The target is a DUF2283 domain-containing protein from Desulfurococcaceae.

Target sequence: MEKKYFIENLGNVWIEYDRQNDILYLHFTTEIGDADEEVLSEDGDVVFRLKEGRLISVMVLNFSEKIGGTII

Starting antibody Fv, with heavy (HC) and light (LC) chains each numbered sequentially: VH: EVQLVQSGAEVKKPGSSVKVSCKASGGNFLFSFISWVRQAPGQGLEWMGGIFPVIDKANYAQKFQGRVTITADESTSTAYMELSSLRSEDTAVYYCARSRLAGLGGAESWGQGTLVTVSS VL: NFMLTQPHSVSESPGKTVTISCTRSSGSFGKYGAYWYQQRPGSAPTTVIYRNNERASGVPDRFSGSIDSSSNSASLTISGLKTEDEADYYCQSSDTPFTNWVFGGGTKLTVL

In silico complex, binder last:
């Protein structure tokens, strides 16, 4: 089953890595706002964060495992 | 609105441990960061650490590393803070606080507080 | 790795405007901004400003937050001051997304 999310402005994409928790964030807004809905991927690896049906960020959990190493 | 309800006050002897619970209702516990903050009598707020239930990972303030353990039970939407080797200076009100998951680093909601008194 | 410095106390008359400062000793407030908490005597803290200048639900619009990069400080401004605003106010910030919350020492607001 394929799920599609609307992203209003791809010109504002930025990346943040939380080394302490090993979470990579992809943010699609310049303002970091509250999600009103979080959706966990079927494999448990990714959290989609939504506001009024729009994707505002993606969290990649356990990111260092996915690139085959430790990030310093 | 997220509500946080903590366990009741405790009186402890020096050298013992205390475990305070924080039950969340409303919101999504899995996608929260639950912090523990204490306040000694007449003093300010002091961060002890917190936990991300979605990854089951706790982070601790350096001052408390080795004496504090923070855990979460997703099935009951409850976080726990256990402080060991208690001293009289650990007498304080202990608060849990919930922040939104987004890495923004502050509390949205606070528990009512739990008084822990350490006396001989 | 940083400290937040607040005045120990401020006072002002009902109906006036007060500003409580919070100066960061090193590094910038960055994109995580500053949070402001109100604590009335005998009560738990409550959040009044989160992330930059966003008011928490139910907080009157006479409360506002701001950050001044040139002075590396955050401010809580309360206009139309009421006696019920008398409380301790704490600022808080962090250096990284989810770790090492640092609180200011607190400011006692007295409404004369």
């Amino acid at each position: 089953m394929e799920k599609k999310y609307f992203i209003e402005n791809l010109g504002n994409v930025w990346i943040e890595y939380d080394r302490q928790n090993d979470i990579l964030y992809l943010h699609f807004t310049t303002e970091i706002g509250d999600a009103d809905e979080e959706v966990l991927s079927e494999d448990g690896d990714v959290v989609f964060r939504l506001k009024e049906g729009r994707l505002i960020s993606v969290m990649v959990l356990n990111f260092s495992e996915k690139i085959g190493g430790t990030i310093i | 609105e997220v509500q946080l309800v903590q366990s009741g006050a405790e009186v402890k002897k020096p050298g013992s441990s205390v475990k305070v619970s924080c039950k969340a209702s409303g919101g999504n516990f899995l996608f929260s960061f639950i912090s523990w903050v204490r306040q000694a009598p007449g003093q300010g707020l002091e961060w002890m650490g917190g936990i991300f239930p979605v990854i089951d990972k706790a982070n601790y303030a350096q001052k408390f590393q080795g004496r504090v353990t923070i855990t979460a039970d997703e099935s009951t939407s409850t976080a726990y803070m256990e402080l060991s080797s208690l001293r009289s200076e650990d007498t304080a009100v202990y608060y849990c606080a919930r922040s939104r998951l987004a890495g923004l680093g502050g509390a949205e909601s606070w528990g009512q507080g739990t008084l822990v008194t350490v006396s001989s | 790795n940083f400290m937040l410095t607040q005045p120990h106390s401020v006072s002002e008359s009902p109906g006036k405007t007060v500003t409580i400062s919070c100066t960061r000793s090193s590094g910038s407030f960055g994109k995580y901004g500053a949070y402001w908490y109100q604590q009335r005597p005998g009560s738990a803290p409550t959040t009044v400003i989160y992330r930059n200048n966003e008011r928490a639900s139910g907080v009157p619009d006479r409360f506002s937050g701001s950050i001044d990069s040139s002075s590396n400080s955050a401010s809580l401004t309360i206009s139309g001051l009421k006696t019920e605003d008398e409380a301790d106010y704490y600022c808080q910030s962090s250096d990284t997304p989810f770790t090492n919350w640092v609180f200011g020492g607190g400011t006692k607001l007295t409404v004369l």

All structures here are generated by a model, and the effects on binding are predicted from them rather than measured.

## Variant 1: HC F52

Mutating F to I at position 52, in HC CDR2, improves the modelled interface. HC F52 only grazes target N21, whereas isoleucine packs against it, and nearby HC V54 gains contact with target L61. The smaller side chain may let the loop settle closer. This variant becomes the baseline.

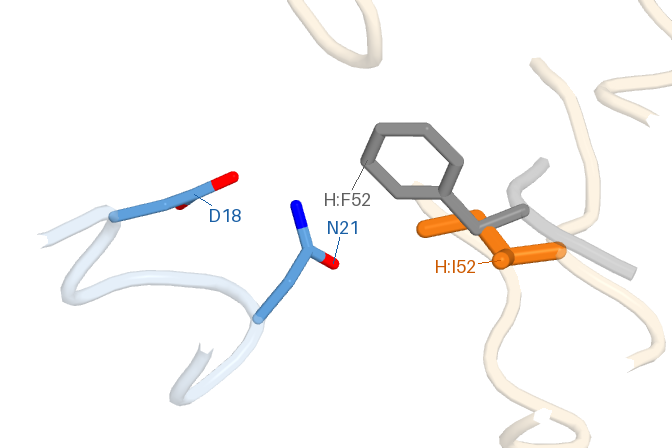
HC F (gray) to I (orange) at position 52, with target D18 and N21 in blue. In every panel, a dashed line is a polar contact in that particular model; some don't hold up in repeat predictions, and the text doesn't count them.

## Variant 2: LC Y32

With Y to I at position 32, in LC CDR1, the design is less likely to bind, by the model. Tyrosine hydrogen-bonds to target E16 and rests on target I32; isoleucine, shorter and without a hydroxyl, holds no stable contact. The LC K31 salt bridge to target E16 and the HC A102 backbone bond to target R49 also disappear.

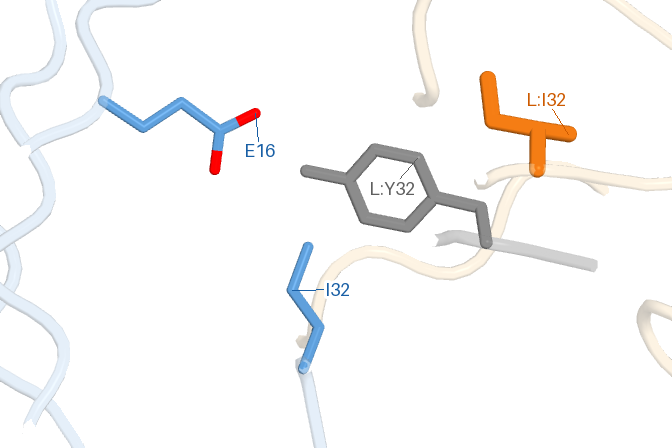
LC Y to I at position 32, with target E16 and I32.

## Variant 3: LC K31

Changing K to N at position 31, in LC CDR1, leaves the modelled interface about as good as the baseline. Asparagine still touches target I32 but gives up the salt bridge to target E16, suggesting that this charge pair adds little. Lysine is retained.

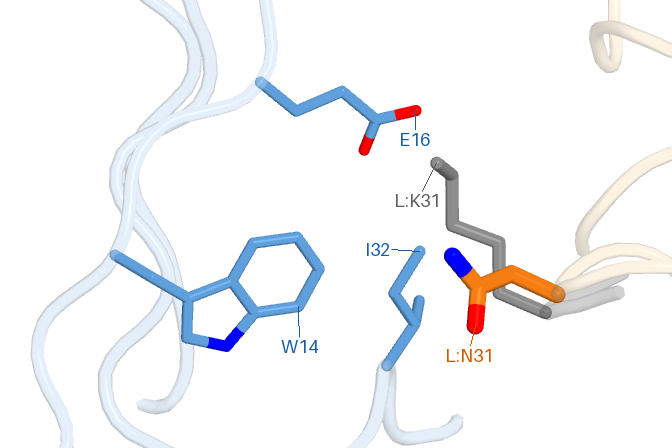
LC K to N at position 31, with target W14, E16 and I32.

## Variant 4: LC R51

The mutation R to H at position 51, in LC CDR2, makes binding more likely, by the model, and is carried forward. Arginine hydrogen-bonds to the backbone of target I32, a residue that histidine scarcely reaches. HC F31, I55 and L101 gain contacts with target G44, N62 and L61 respectively, although HC F31 leaves target E38 and HC L101 loses its backbone bond to target R49. The benefit may lie in this wider rearrangement.

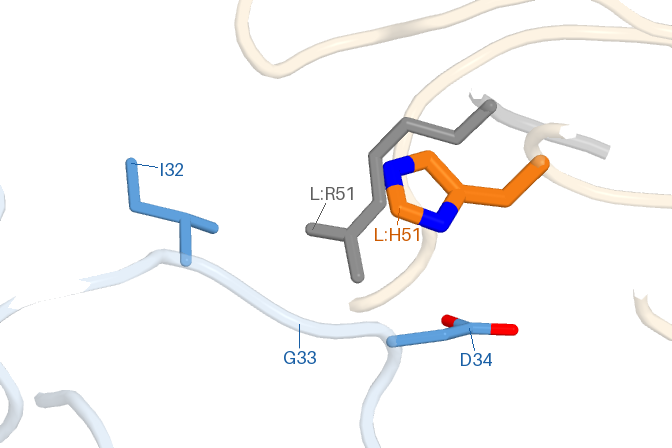
LC R to H at position 51, with target I32, G33 and D34.

## Variant 5: HC L101

With L to W at position 101, in HC CDR3, the modelled interface deteriorates sharply. Tryptophan keeps leucine's contacts with target M59 and L61, adding target V47 and a backbone bond to target R49. However, HC A102 loses its backbone bond to target E38, and HC F31 and I55 lose packing. The bulky ring probably displaces its neighbours.

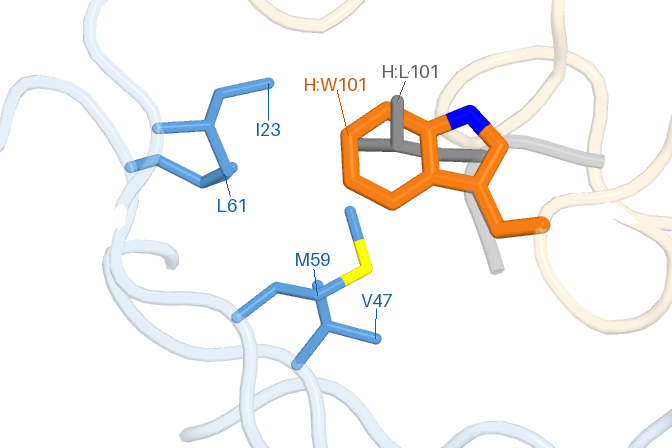
HC L to W at position 101, with target I23, V47, M59 and L61.

## Variant 6: HC I55

A variant carrying I to H at position 55, in HC CDR2, is less likely to bind, by the model. Isoleucine lies against target N21, L61 and N62. Histidine adds hydrogen bonds to the target backbone at N21 and N62, but HC L101 leaves target M59, and HC L104 shifts from target G33 and D34 to R49. The new bonds apparently do not repay the disturbed packing.

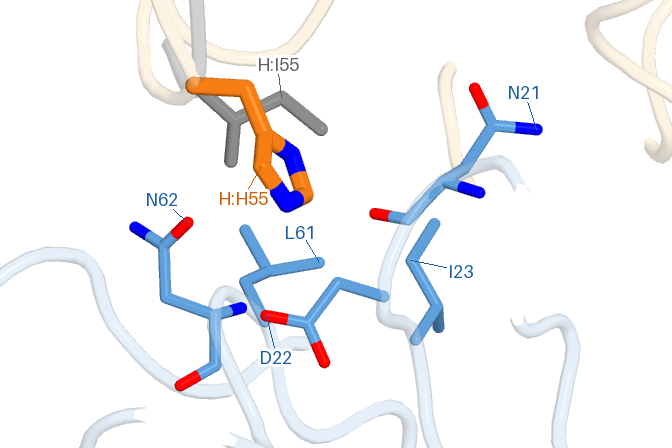
HC I to H at position 55, with target N21, I23, L61 and N62.

## Variant 7: HC L104

Mutating L to K at position 104, in HC CDR3, makes binding far less likely, by the model. Lysine preserves leucine's contacts with target G33 and D34 and also reaches target I32. Other contacts shift, and HC N59 loses its hydrogen bond to target Q20. Confining a charge without a salt bridge may be costly, though the contacts alone do not explain so large a decline.

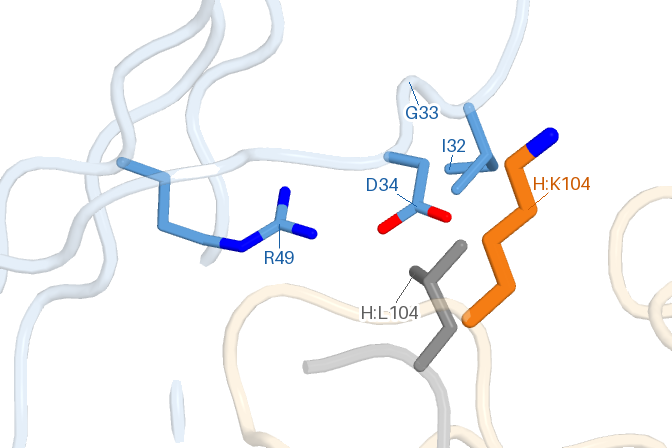
HC L to K at position 104, with target I32, G33 and D34.

## Variant 8: HC R100

After the change of R to I at position 100, in HC CDR3, the modelled interface deteriorates severely. Arginine forms a salt bridge with target D34 and a hydrogen bond to the backbone of target A35. An isoleucine side chain can make neither, and the variant cannot be placed reliably on the target, which suggests that arginine anchors the loop.

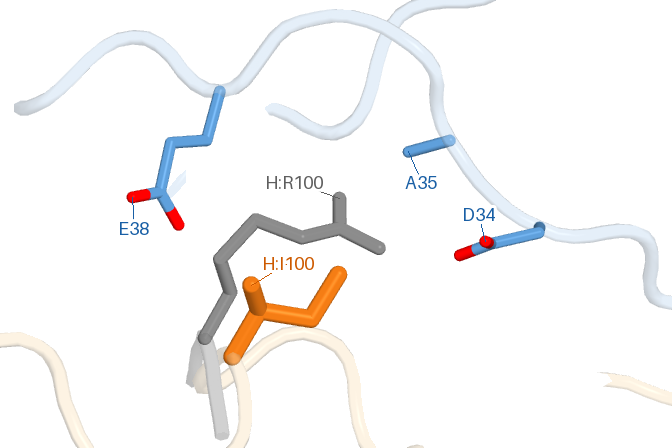
HC R to I at position 100, with the variant overlaid on the earlier pose beside target D34, A35 and E38.

## Variant 9: HC N59

The mutation N to D at position 59, in HC CDR2, lowers the likelihood of binding, by the model. Asparagine hydrogen-bonds to target Q20 and N21, while aspartate keeps only the former, perhaps because its side chain cannot donate a hydrogen bond. HC I55 also moves from target L61 and N62 to I23.

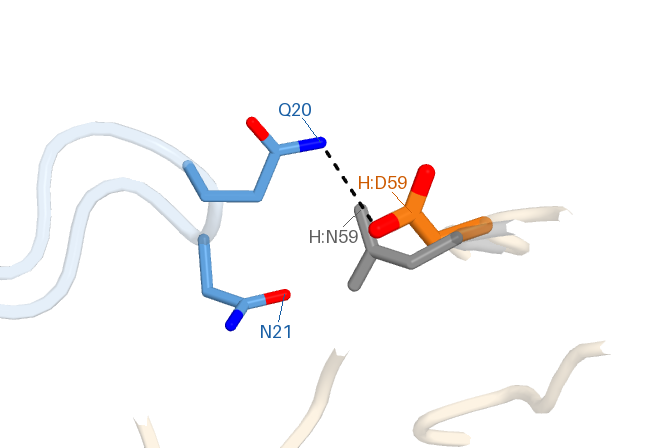
HC N to D at position 59, with target Q20 and N21.

## Variant 10: HC F31

With F to L at position 31, in HC CDR1, the modelled interface improves, and the mutation joins the baseline. Phenylalanine contacts target L40, G44, V47 and L61, whereas leucine sits against target E38 and L40. HC L101 also loses touch with target L61. The smaller residue may fit more easily, but the contacts offer no clear reason for the gain.

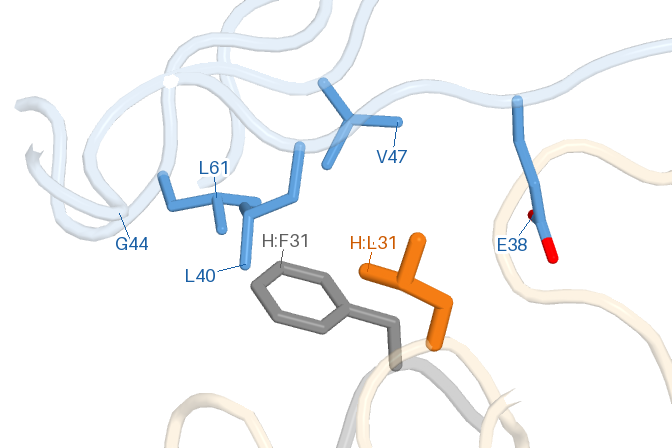
HC F to L at position 31, with target E38, L40, G44, V47 and L61.

## Variant 11: HC A102

Changing A to L at position 102, in HC CDR3, leaves the design much less likely to bind, by the model. Alanine nestles against target E38 and R49, bonding to both through its backbone. Leucine keeps the R49 bond but loses E38 and lies against target A35, while HC R100 loses its hold on target D34, A35 and E38. There seems to be little room here.

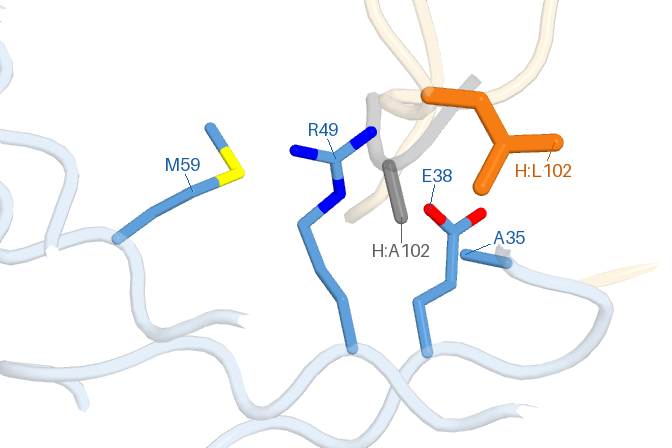
HC A to L at position 102, with target A35, E38 and R49.

## Variant 12: LC K31

Repeated on the current baseline, K to N at position 31 of the LC makes little difference to predicted binding. Again the salt bridge to target E16 goes while contact with target I32 persists, and this time HC R100 also leaves target E38. The baseline is unchanged.

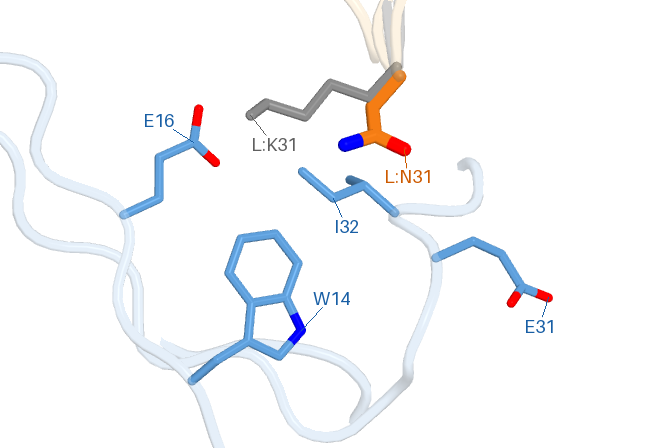
LC K to N at position 31, with target W14, E16, E31 and I32.

## Variant 13: HC L104

When the HC carries L to P at position 104, the modelled interface deteriorates. Proline loses leucine's packing against target G33 and D34 and finds no lasting partner. The HC R100 salt bridge to target D34 and the LC Y32 bond to target E16 also break, possibly because proline's constrained backbone reshapes the loop.

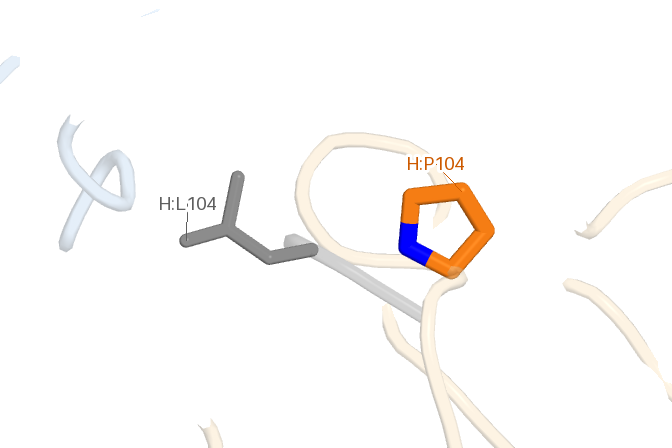
HC L to P at position 104, with the old binder overlaid on the new pose and no target residue near enough to draw.

## Variant 14: LC K31

With K to M at position 31 of the LC, binding is about as likely as before, by the model. Methionine keeps contact with target I32 and trades the salt bridge to target E16 for packing against target W14. Positive charge again appears dispensable, but the mutation is not adopted.

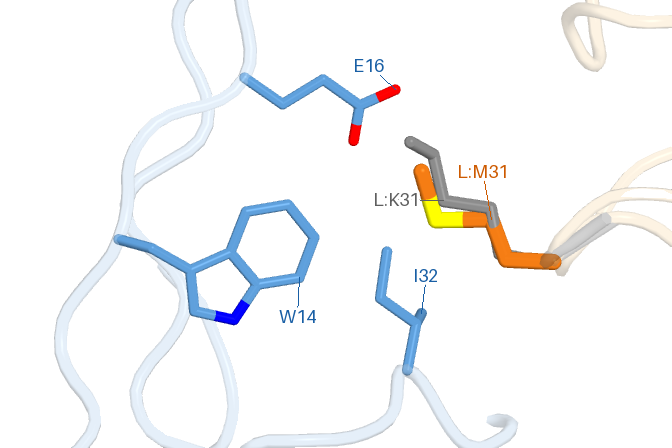
LC K to M at position 31, with target W14, E16 and I32.

## Variant 15: LC F98

Mutating F to I at position 98, in LC CDR3, leaves the modelled interface roughly level with the baseline. Phenylalanine rests on target N21, while isoleucine only brushes target Y25 and M59. Among other shifts, HC R100 exchanges its salt bridge to target D34 for a bond to the backbone of target D36, so gains and losses may cancel. Phenylalanine stays.

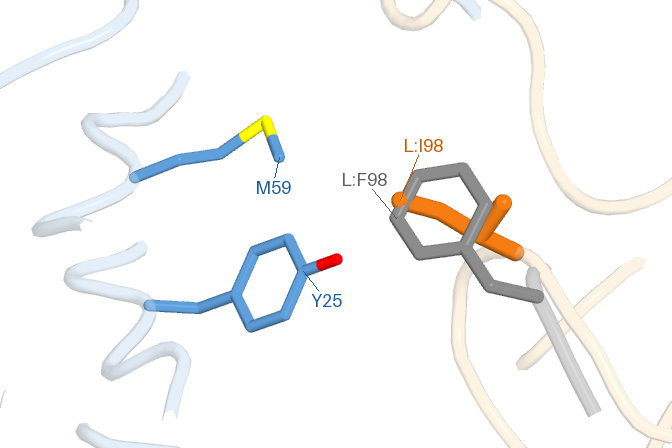
LC F to I at position 98, with the old binder overlaid on the new pose beside target Y25 and M59.

## Variant 16: HC L101

The mutation L to R at position 101 of the HC makes binding far less likely, by the model. Leucine packs against target M59; arginine instead lies along target A35, D36 and E38, bonding to the backbone of the first two. HC R100 loses its contacts with target A35 and E38, suggesting that the adjacent arginines compete for this surface.

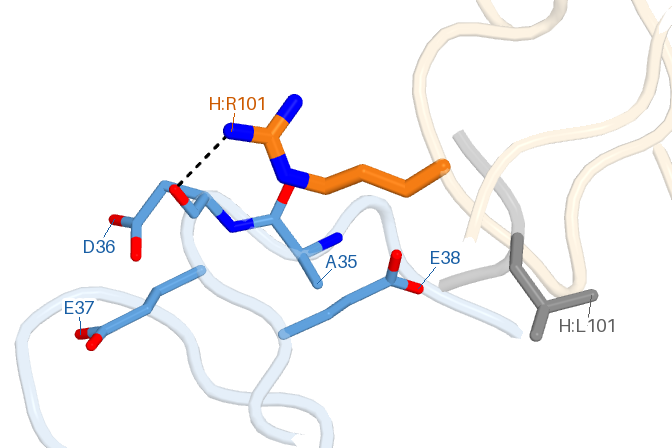
HC L to R at position 101, with the old binder overlaid on the new pose beside target A35, D36 and E38.

## Variant 17: HC L104

Following the change of L to Y at position 104 of the HC, the modelled interface deteriorates. Tyrosine covers target G33 and D34 as leucine does, reaches target I32 and hydrogen-bonds to the backbone along this stretch. Yet HC R100 loses packing with target E38, and HC A102 with target R49. Like lysine and proline, it may unsettle the surrounding contacts.

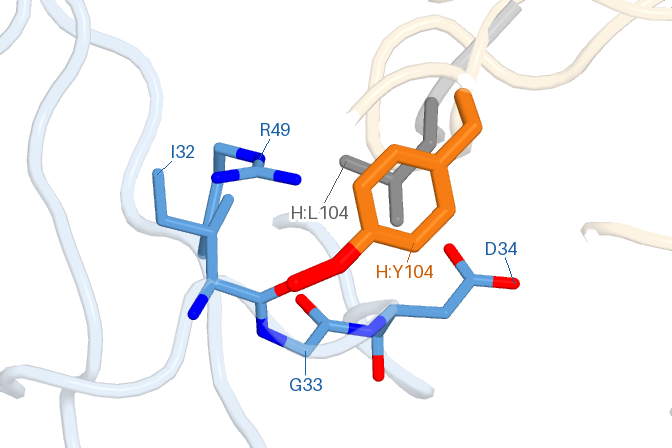
HC L to Y at position 104, with target I32, G33, D34 and R49.

## The design and its target

The best design is variant 10, which combines HC F to I at position 52, LC R to H at position 51 and HC F to L at position 31. By the model, it is far more likely to bind than the starting Fv, and its interface is predicted with moderate confidence.

Its sequence: VH: EVQLVQSGAEVKKPGSSVKVSCKASGGNFLLSFISWVRQAPGQGLEWMGGIIPVIDKANYAQKFQGRVTITADESTSTAYMELSSLRSEDTAVYYCARSRLAGLGGAESWGQGTLVTVSS VL: NFMLTQPHSVSESPGKTVTISCTRSSGSFGKYGAYWYQQRPGSAPTTVIYHNNERASGVPDRFSGSIDSSSNSASLTISGLKTEDEADYYCQSSDTPFTNWVFGGGTKLTVL

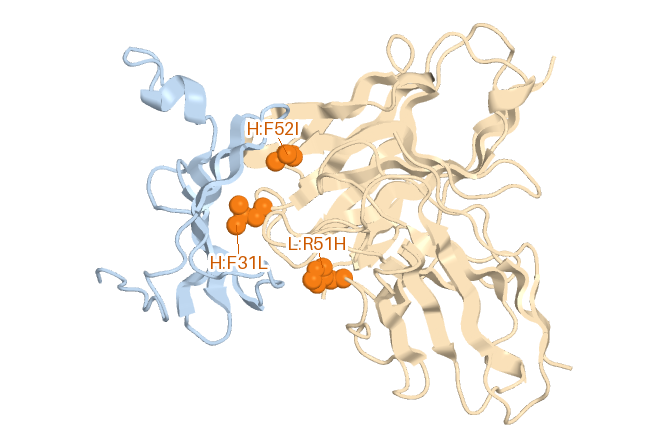
The final complex, with the target pale blue, the binder pale orange and the side chains that differ from the start as orange spheres.

The predictions favor a closely fitted HC CDR3: arginine at 100 to engage target D34 and A35, leucine at 101 against target M59, a small alanine at 102 whose backbone bonds to target E38 and R49, and leucine at 104 over target G33 and D34. Around this loop, they favor aliphatic side chains at HC 31, 52, 54 and 55, facing target L40, L61 and N21. HC N59 supplies an amide for target Q20 and N21, and LC Y32 a hydroxyl for target E16. Histidine is preferred to arginine at LC 51, while LC 31 and 98 tolerate the replacements tried.

The changes to avoid, by the model, are added bulk, new charge or proline at the CDR3 positions where each is tested, histidine at HC 55, and loss of the bonding groups of HC R100, HC N59 or LC Y32. Extra contacts at one position bring no predicted benefit when they disturb the fit of the residues around it.